# Shaping a minibinder against Peptidase M15

The target is Peptidase M15, represented by a sequence that may be a single domain of the protein. Its binding site combines helices, loops and a stretch of strand, and the design facing it is a three-helix minibinder of 63 residues.

Target sequence: MNLSPHFTFEELTASELAARQGIDNKPTDVKVINHLKFLAKNLEDVRECLGSPIHINSAYRCLMVNALLGSKPTSAHVKGLAADFVCPGFGSPKEIVKRLSSSNVAYDQLILEFDRWVHIGFSEEGYVPRKQTLIIDKQGTRQFK

Starting binder: MSEEAMREFKARFEAALEAVREYAREAERNGRPFDPAKLYELTKRYRGPVSREAWQEALRQVF

A model of the two together, with the target as the first chain:
Amino acid sequence: MNLSPHFTFEELTASELAARQGIDNKPTDVKVINHLKFLAKNLEDVRECLGSPIHINSAYRCLMVNALLGSKPTSAHVKGLAADFVCPGFGSPKEIVKRLSSSNVAYDQLILEFDRWVHIGFSEEGYVPRKQTLIIDKQGTRQFK
Amino acid sequence: MSEEAMREFKARFEAALEAVREYAREAERNGRPFDPAKLYELTKRYRGPVSREAWQEALRQVF
């Protein structure tokens, strides 16, 4: 089901961990489903900014998947408001973070994770995003300069 | 990651998965919604001394 021109419900709810372990990673909460529509709309802005297709590694996480990944229960992924992605046609995850942090994309949180992918999170509609830009790796969490 | 470290990670992950599945079966049997804090606590217990960040990186190497 297309949530936007380039993003589908299936893509934003796919989980390799869930598939391998027989866990159902499909949201049933209408609020989460509405958040995924909003996420898709914002990801179109990201795609346009980078000028190349983006590959979603993970977006929505049900509570079981989120817990098994070691993430806190407050994760924006659980709310359907975050995606982890790469964009090989544009450049490295670090280059993506640098480009998006200087753009008009209205992210709440933008994180370079393990120098291997980008996490982007959005505020609920009607809230002012923080535009927080971070690095997470083995050394912990720090500001992206 | 060394072969030994990978083997230990897989063992810890399997234990975490079994604990989470058992919790889910019990919650469903009793008609209760999943408690996010309980799920987080269960998986944290099986991670042991491994940081959340190291755990996430190891998962990426497996998946």

The target offers a hydrophobic patch around Met64, Leu68 and Leu69, a loop from Gly70 to Pro73, and a flank bearing Phe114, Arg116 and Lys138. All structures and binding effects here are computed, and none has been tested by experiment. Each mutant makes one swap in the current lead, initially the starting binder.

## 1. Binder position 17

What does L17F do in the first helix? Predicted binding is essentially unchanged, and leucine stays. Phenylalanine keeps leucine's contacts with target Gln21 and Leu68 and also reaches Ile23. However, binder Arg21 loses its hydrogen bond to the target's Gln21 backbone, which may cancel the gain.

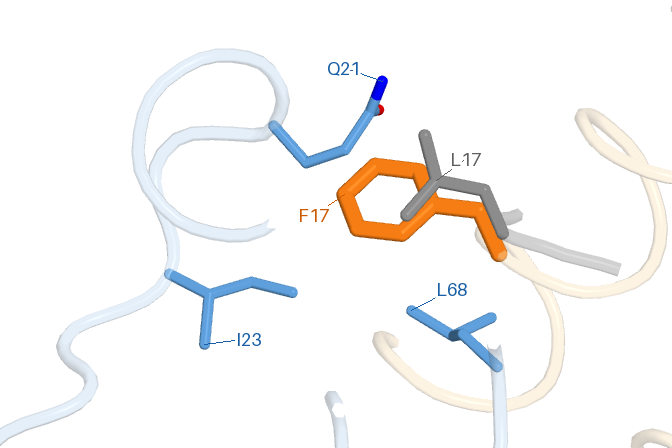
L17F beside target Gln21, Ile23 and Leu68, with the old side chain gray, the new one orange and target residues blue. In every panel, a dashed line is a polar contact in that particular model; the text follows the consensus of the predictions, so the two can differ.

## 2. Binder position 57

How does E57S fare in the third helix? It is expected to reduce affinity sharply, so it is dropped. Glutamate lies against target Lys138, whereas the serine mutant cannot be placed reliably. Serine probably lacks the reach and negative charge that suit this basic flank.

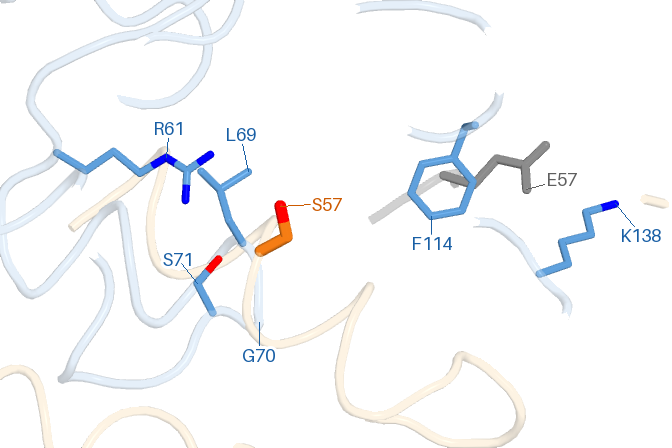
E57S laid onto the earlier pose, near target Phe114 and Lys138.

## 3. Binder position 56

What follows from Q56R? Expected affinity holds level, and glutamine remains. Glutamine hydrogen-bonds to target Ser71 and the Leu69 backbone. Arginine trades these bonds for a salt bridge with target Glu113, but approaches the similarly charged Arg61, while binder Val20 slips off target Leu68. Gains and losses appear to balance.

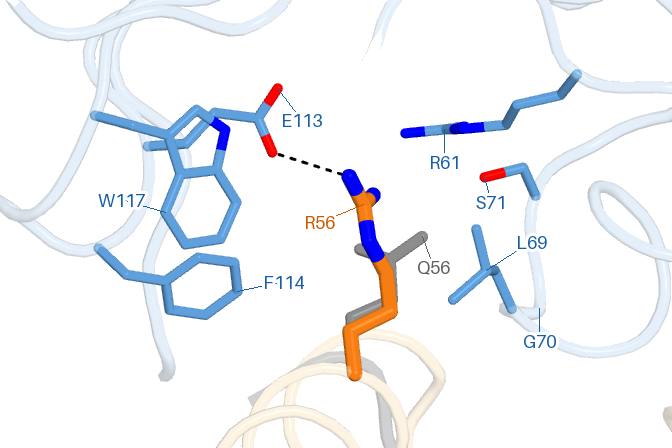
Q56R among target Arg61, Leu69, Ser71 and Glu113.

## 4. Binder position 43

What happens with T43Y in the second helix? Predicted binding is far weaker, and the swap is discarded. Threonine nestles against target Ala67 and Leu68 and hydrogen-bonds to the Ala67 backbone. With tyrosine, no dependable arrangement emerges, suggesting too little room for a ring.

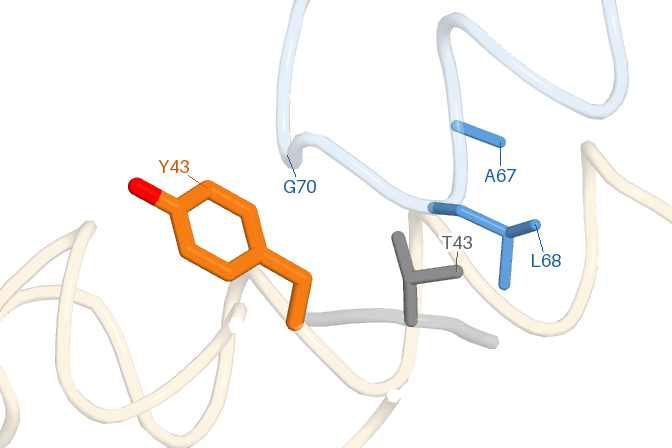
T43Y with target Ala67, Leu68 and Gly70.

## 5. Binder position 53

Does E53D, in the third helix, change anything? Predicted affinity hardly moves, so glutamate is kept. The shorter acid still touches target Phe114, although binder Ala24 loses contact with target Met64. Side-chain length seems to matter little here.

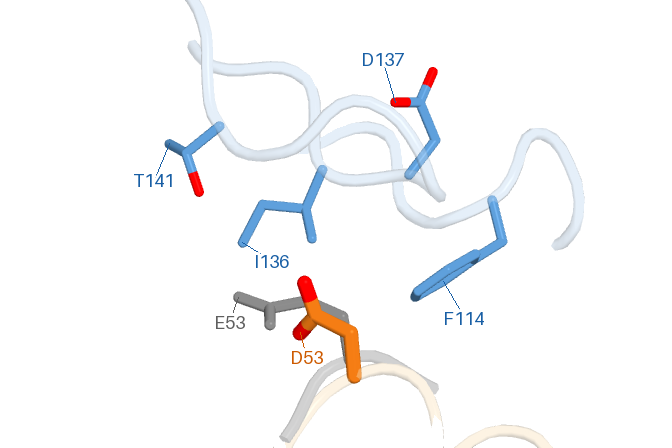
E53D near target Phe114, Ile136 and Asp137.

## 6. Binder position 43

Where does T43Q take the design? It is expected to reduce affinity greatly and is set aside. Threonine's fit against target Ala67 and Leu68 gives way to an uncertain binding mode. Glutamine can also donate hydrogen bonds, but is probably too long for this spot.

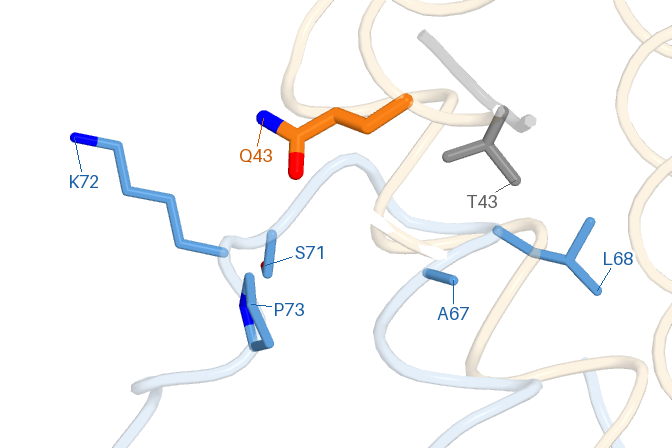
T43Q laid onto the earlier pose, beside target Ala67 and Leu68.

## 7. Binder position 43

And what of T43L? Predicted binding is much weaker, so the current lead stands. Leucine still meets target Ala67 and Leu68, but cannot make threonine's hydrogen bond, and binder Ala24 leaves target Met64. Its extra bulk may disturb how the helices sit.

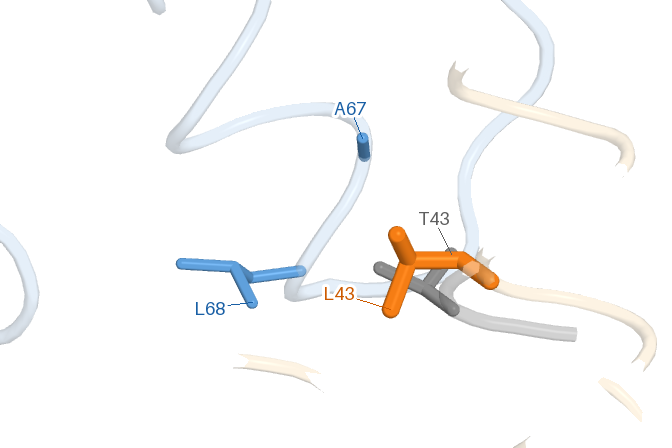
T43L beside target Ala67 and Leu68.

## 8. Binder position 16

What does A16E bring to the first helix? The expected result is a large loss of affinity, and alanine stays. Alanine only grazes target Leu68, yet the glutamate mutant has no trustworthy placement. A charge may be poorly accommodated at this hydrophobic edge.

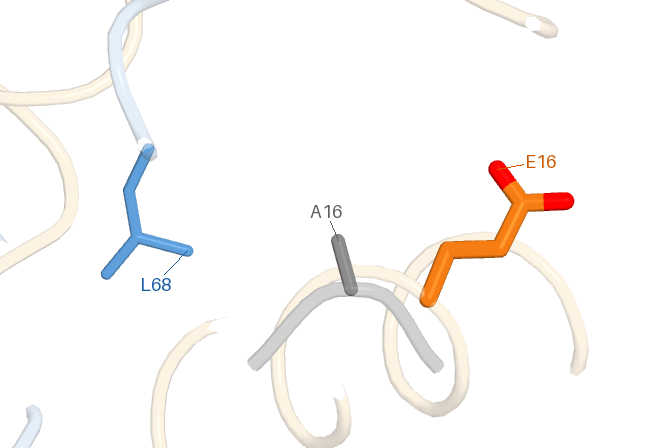
A16E laid onto the earlier pose, near target Leu68.

## 9. Binder position 36

How does the second helix respond to P36A? The swap is expected to enhance affinity, and this mutant becomes the current lead. Alanine touches target Leu63 and Pro73 just as proline does, so the contacts do not explain the gain. Freedom from proline's ring may let the helix settle more comfortably.

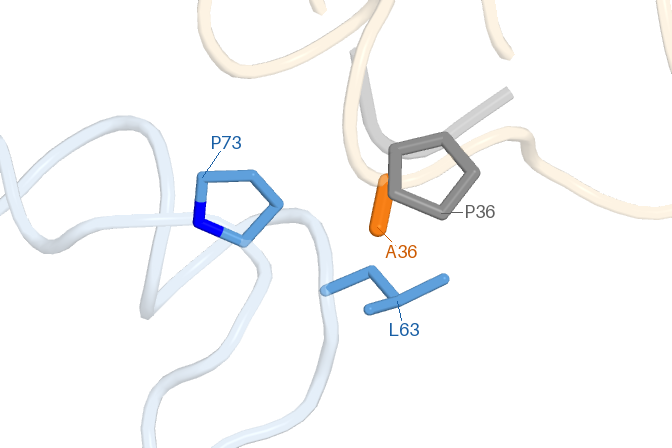
P36A beside target Leu63 and Pro73.

## 10. Binder position 43

What comes of T43V? Predicted binding is stronger, and the swap joins P36A in the current lead. Valine keeps the contacts with target Ala67 and Leu68 while giving up threonine's hydrogen bond, so that bond is dispensable. Both residues are compact and branched at the beta carbon. Exchanging hydroxyl for methyl probably suits the nonpolar surface without crowding it.

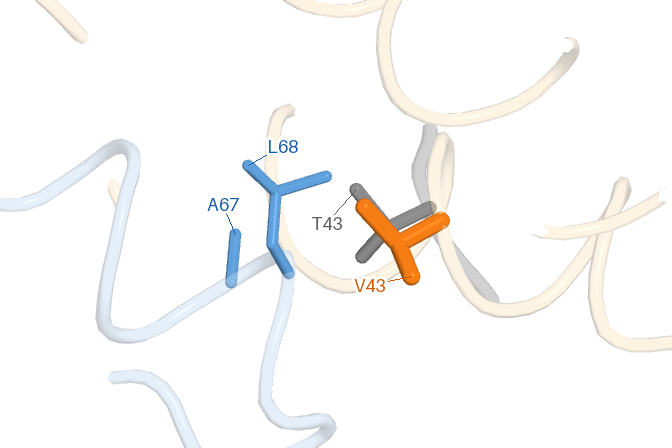
T43V beside target Ala67 and Leu68.

## 11. Binder position 27

Does A27V matter in the first helix? Expected affinity falls steeply, and the swap is dropped. Alanine has no consistent contact with the target, yet valine leaves the complex poorly defined. Contacts offer no explanation, though valine might disrupt the binder's own fold.

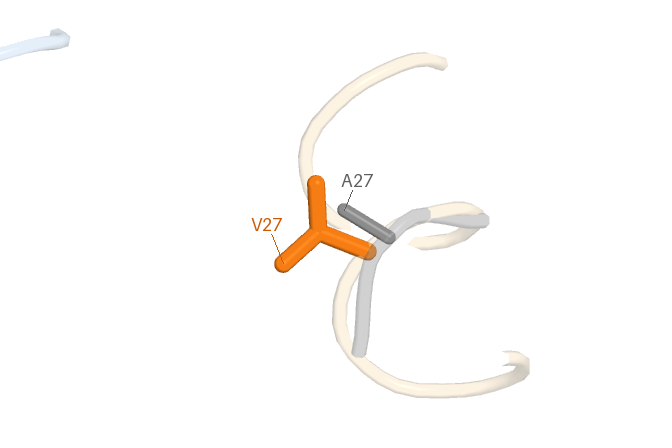
A27V laid onto the earlier pose, with no target residue close enough to draw.

## 12. Binder position 40

What is the effect of Y40F in the second helix? Predicted binding is far weaker, so tyrosine remains. Tyrosine rests along target Ser71, Lys72 and Pro73, while phenylalanine makes no lasting contact. Binder Arg52 also leaves target Gly70, and binder Glu57 loses the salt bridge to target Arg116 that it has in the current lead. The hydroxyl may help seat the ring against this polar loop.

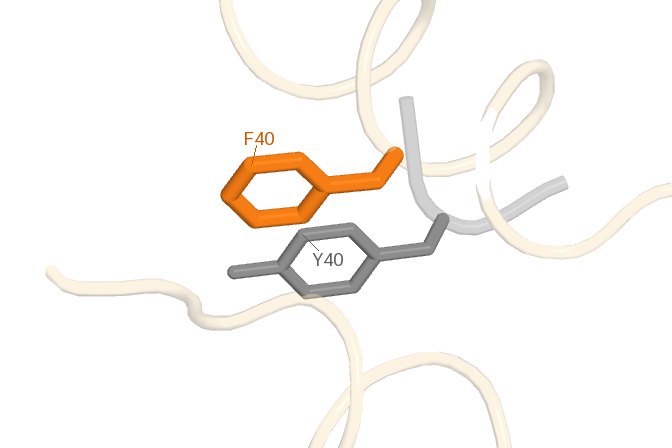
Y40F with the old binder laid onto the new pose and no target residue close enough to draw.

## 13. Binder position 40

How about Y40W? It is expected to reduce affinity heavily and is not retained. Tyrosine's fit along the target loop is replaced by an unreliable arrangement. Considered with phenylalanine, this suggests that an aromatic ring is not enough, and that tyrosine's size and polar tip both count.

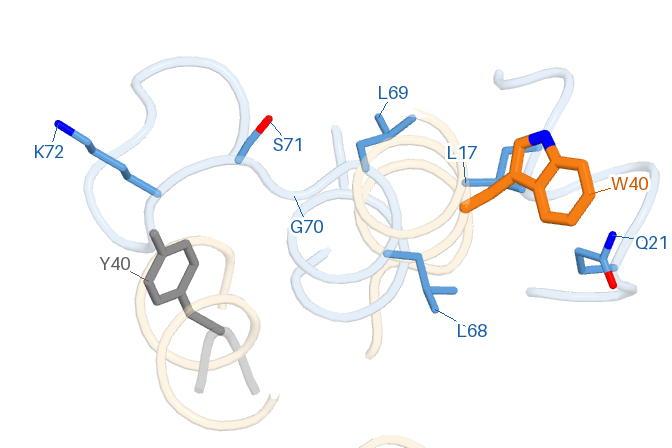
Y40W laid onto the earlier pose, near target Gly70, Ser71 and Lys72.

## 14. Binder position 63

What does F63Y do at the binder's tail? Predicted affinity is about the same, and phenylalanine stays. Phenylalanine lies against target Leu17 and Arg20, whereas tyrosine merely brushes Gln21. Binder Glu53 gains contact with target Asp137 as binder Glu57 loses its bridge to target Arg116. The interface seems able to absorb this rearrangement.

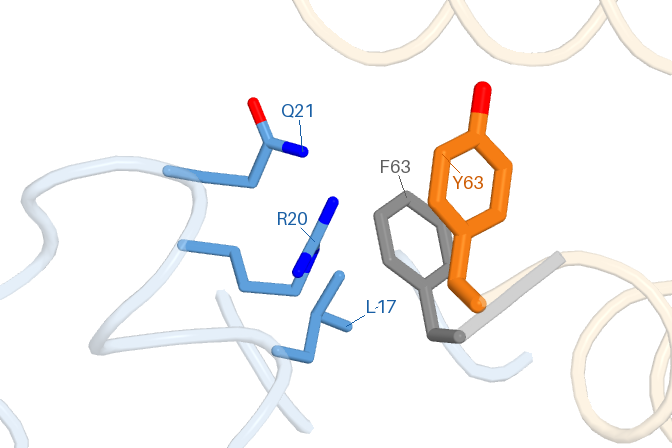
F63Y near target Leu17, Arg20 and Gln21.

## 15. Binder position 53

What results from reversing a charge with E53R? Expected binding is comparable, leaving the current lead in place. Arginine keeps glutamate's contact with target Phe114, reaches Ile136 and Gly140, and hydrogen-bonds to Thr141. These additions bring no clear benefit, perhaps because ordering a flexible side chain carries its own cost.

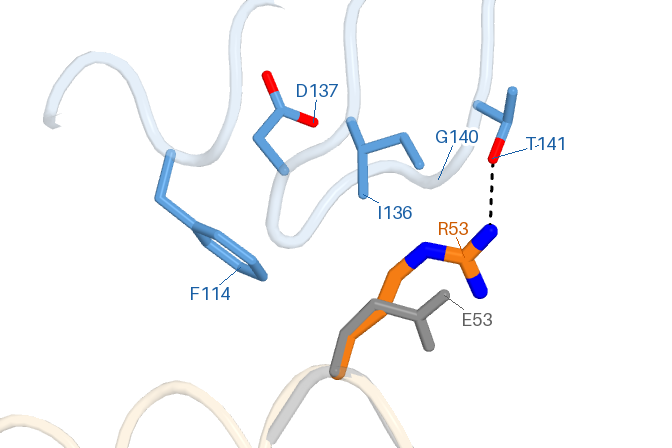
E53R with target Phe114, Ile136, Gly140 and Thr141.

## 16. Binder position 56

Where does Q56V lead? Predicted binding is much weaker, and glutamine is retained. Glutamine's hydrogen bond to the target's Leu69 backbone is beyond valine's side chain, and the mutant's position becomes uncertain. Since arginine is tolerated without that bond, a long polar side chain seems to be the requirement.

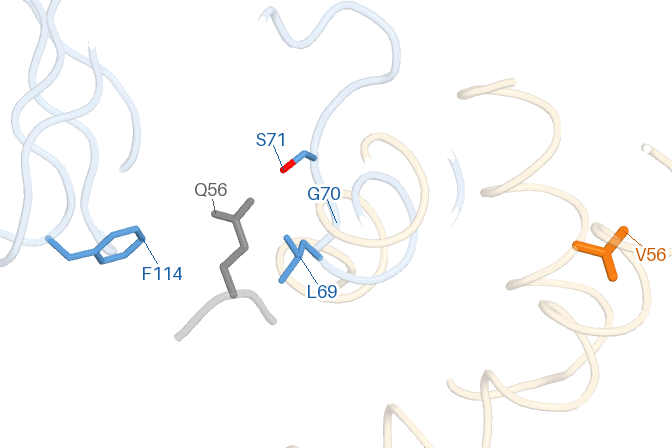
Q56V laid onto the earlier pose, near target Leu69, Gly70 and Ser71.

## 17. Binder position 57

How does E57K turn out? It is expected to reduce affinity drastically and is discarded. Glutamate pairs with target Arg116 and touches Lys138, but lysine yields no convincing complex. Both target residues would likely repel it, and together with the serine result this points to a need for negative charge.

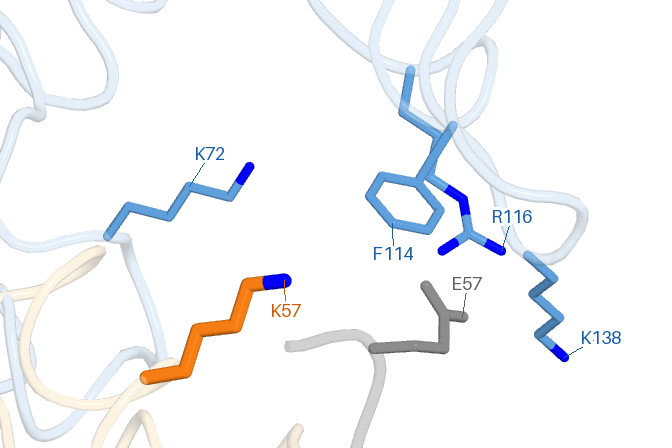
E57K laid onto the earlier pose, near target Arg116 and Lys138.

## 18. Binder position 16

What happens with A16G? Predicted affinity drops a long way, so alanine stays. Its faint contact with target Leu68 gives way to an unresolved binding mode. So light a touch hardly explains the loss, but glycine may loosen the helix. Alanine perhaps serves by supporting the helix without glutamate's bulk or charge.

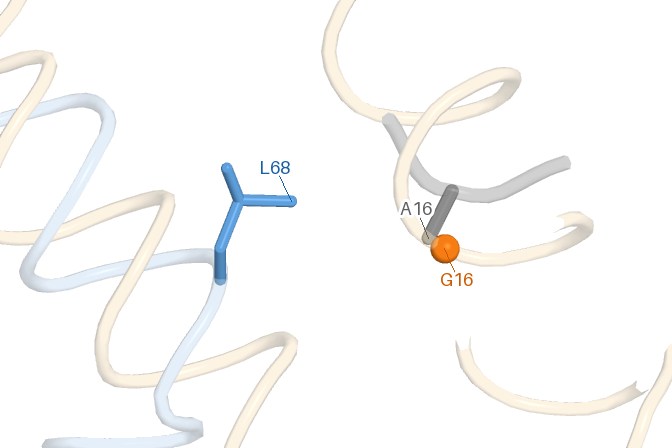
A16G laid onto the earlier pose, near target Leu68.

## 19. Binder position 43

What does V43L do? Predicted binding is far weaker, and valine remains. Valine fits against target Ala67 and Leu68, while the leucine mutant cannot be positioned with confidence. Neither side chain forms hydrogen bonds, so size and branching are the likely cause, consistent with T43L.

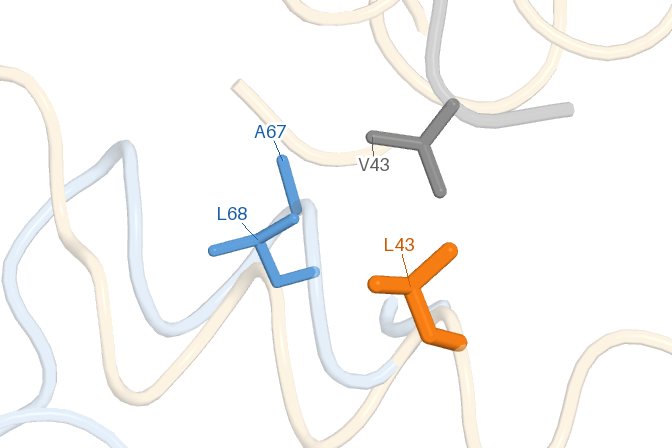
V43L laid onto the earlier pose, beside target Ala67 and Leu68.

## What this target wants

The best design carries P36A and T43V. Its interface is confidently modelled, and it is predicted to bind more strongly than the starting binder.

Final binder: MSEEAMREFKARFEAALEAVREYAREAERNGRPFDAAKLYELVKRYRGPVSREAWQEALRQVF

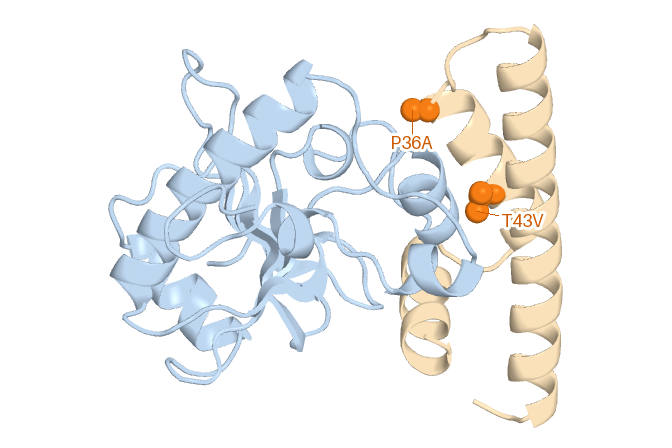
The whole final complex, with the target pale blue, the binder pale orange and the changed side chains as orange spheres.

The predictions favor a close nonpolar fit around target Leu68, supplied by binder Phe13, Leu17, Val20 and Val43. Binder Ala24 and Phe34 cover target Met64, while binder Leu39 and Leu59 meet target Leu63 and Leu69 respectively. Binder Arg21 and Trp55 add hydrogen bonds to the target backbone. Most of these positions are never varied, so their roles rest on the model alone.

Among the binder positions explored, the predictions favor a small beta-branched residue at 43, preferably valine, and alanine at 16, 27 and 36. They also favor tyrosine at 40 along the target loop, a long polar side chain at 56, and glutamate at 57 facing target Arg116 and Lys138. Binder positions 17, 53 and 63 accept the alternatives tried, though extra contacts there bring no predicted gain.

The changes to avoid, on these predictions, are added bulk at 43, other aromatic rings at 40, valine at 56 and loss of the negative charge at 57. Alanines that make little or no contact also deserve caution, since the replacements tried at 16 and 27 are expected to weaken binding greatly.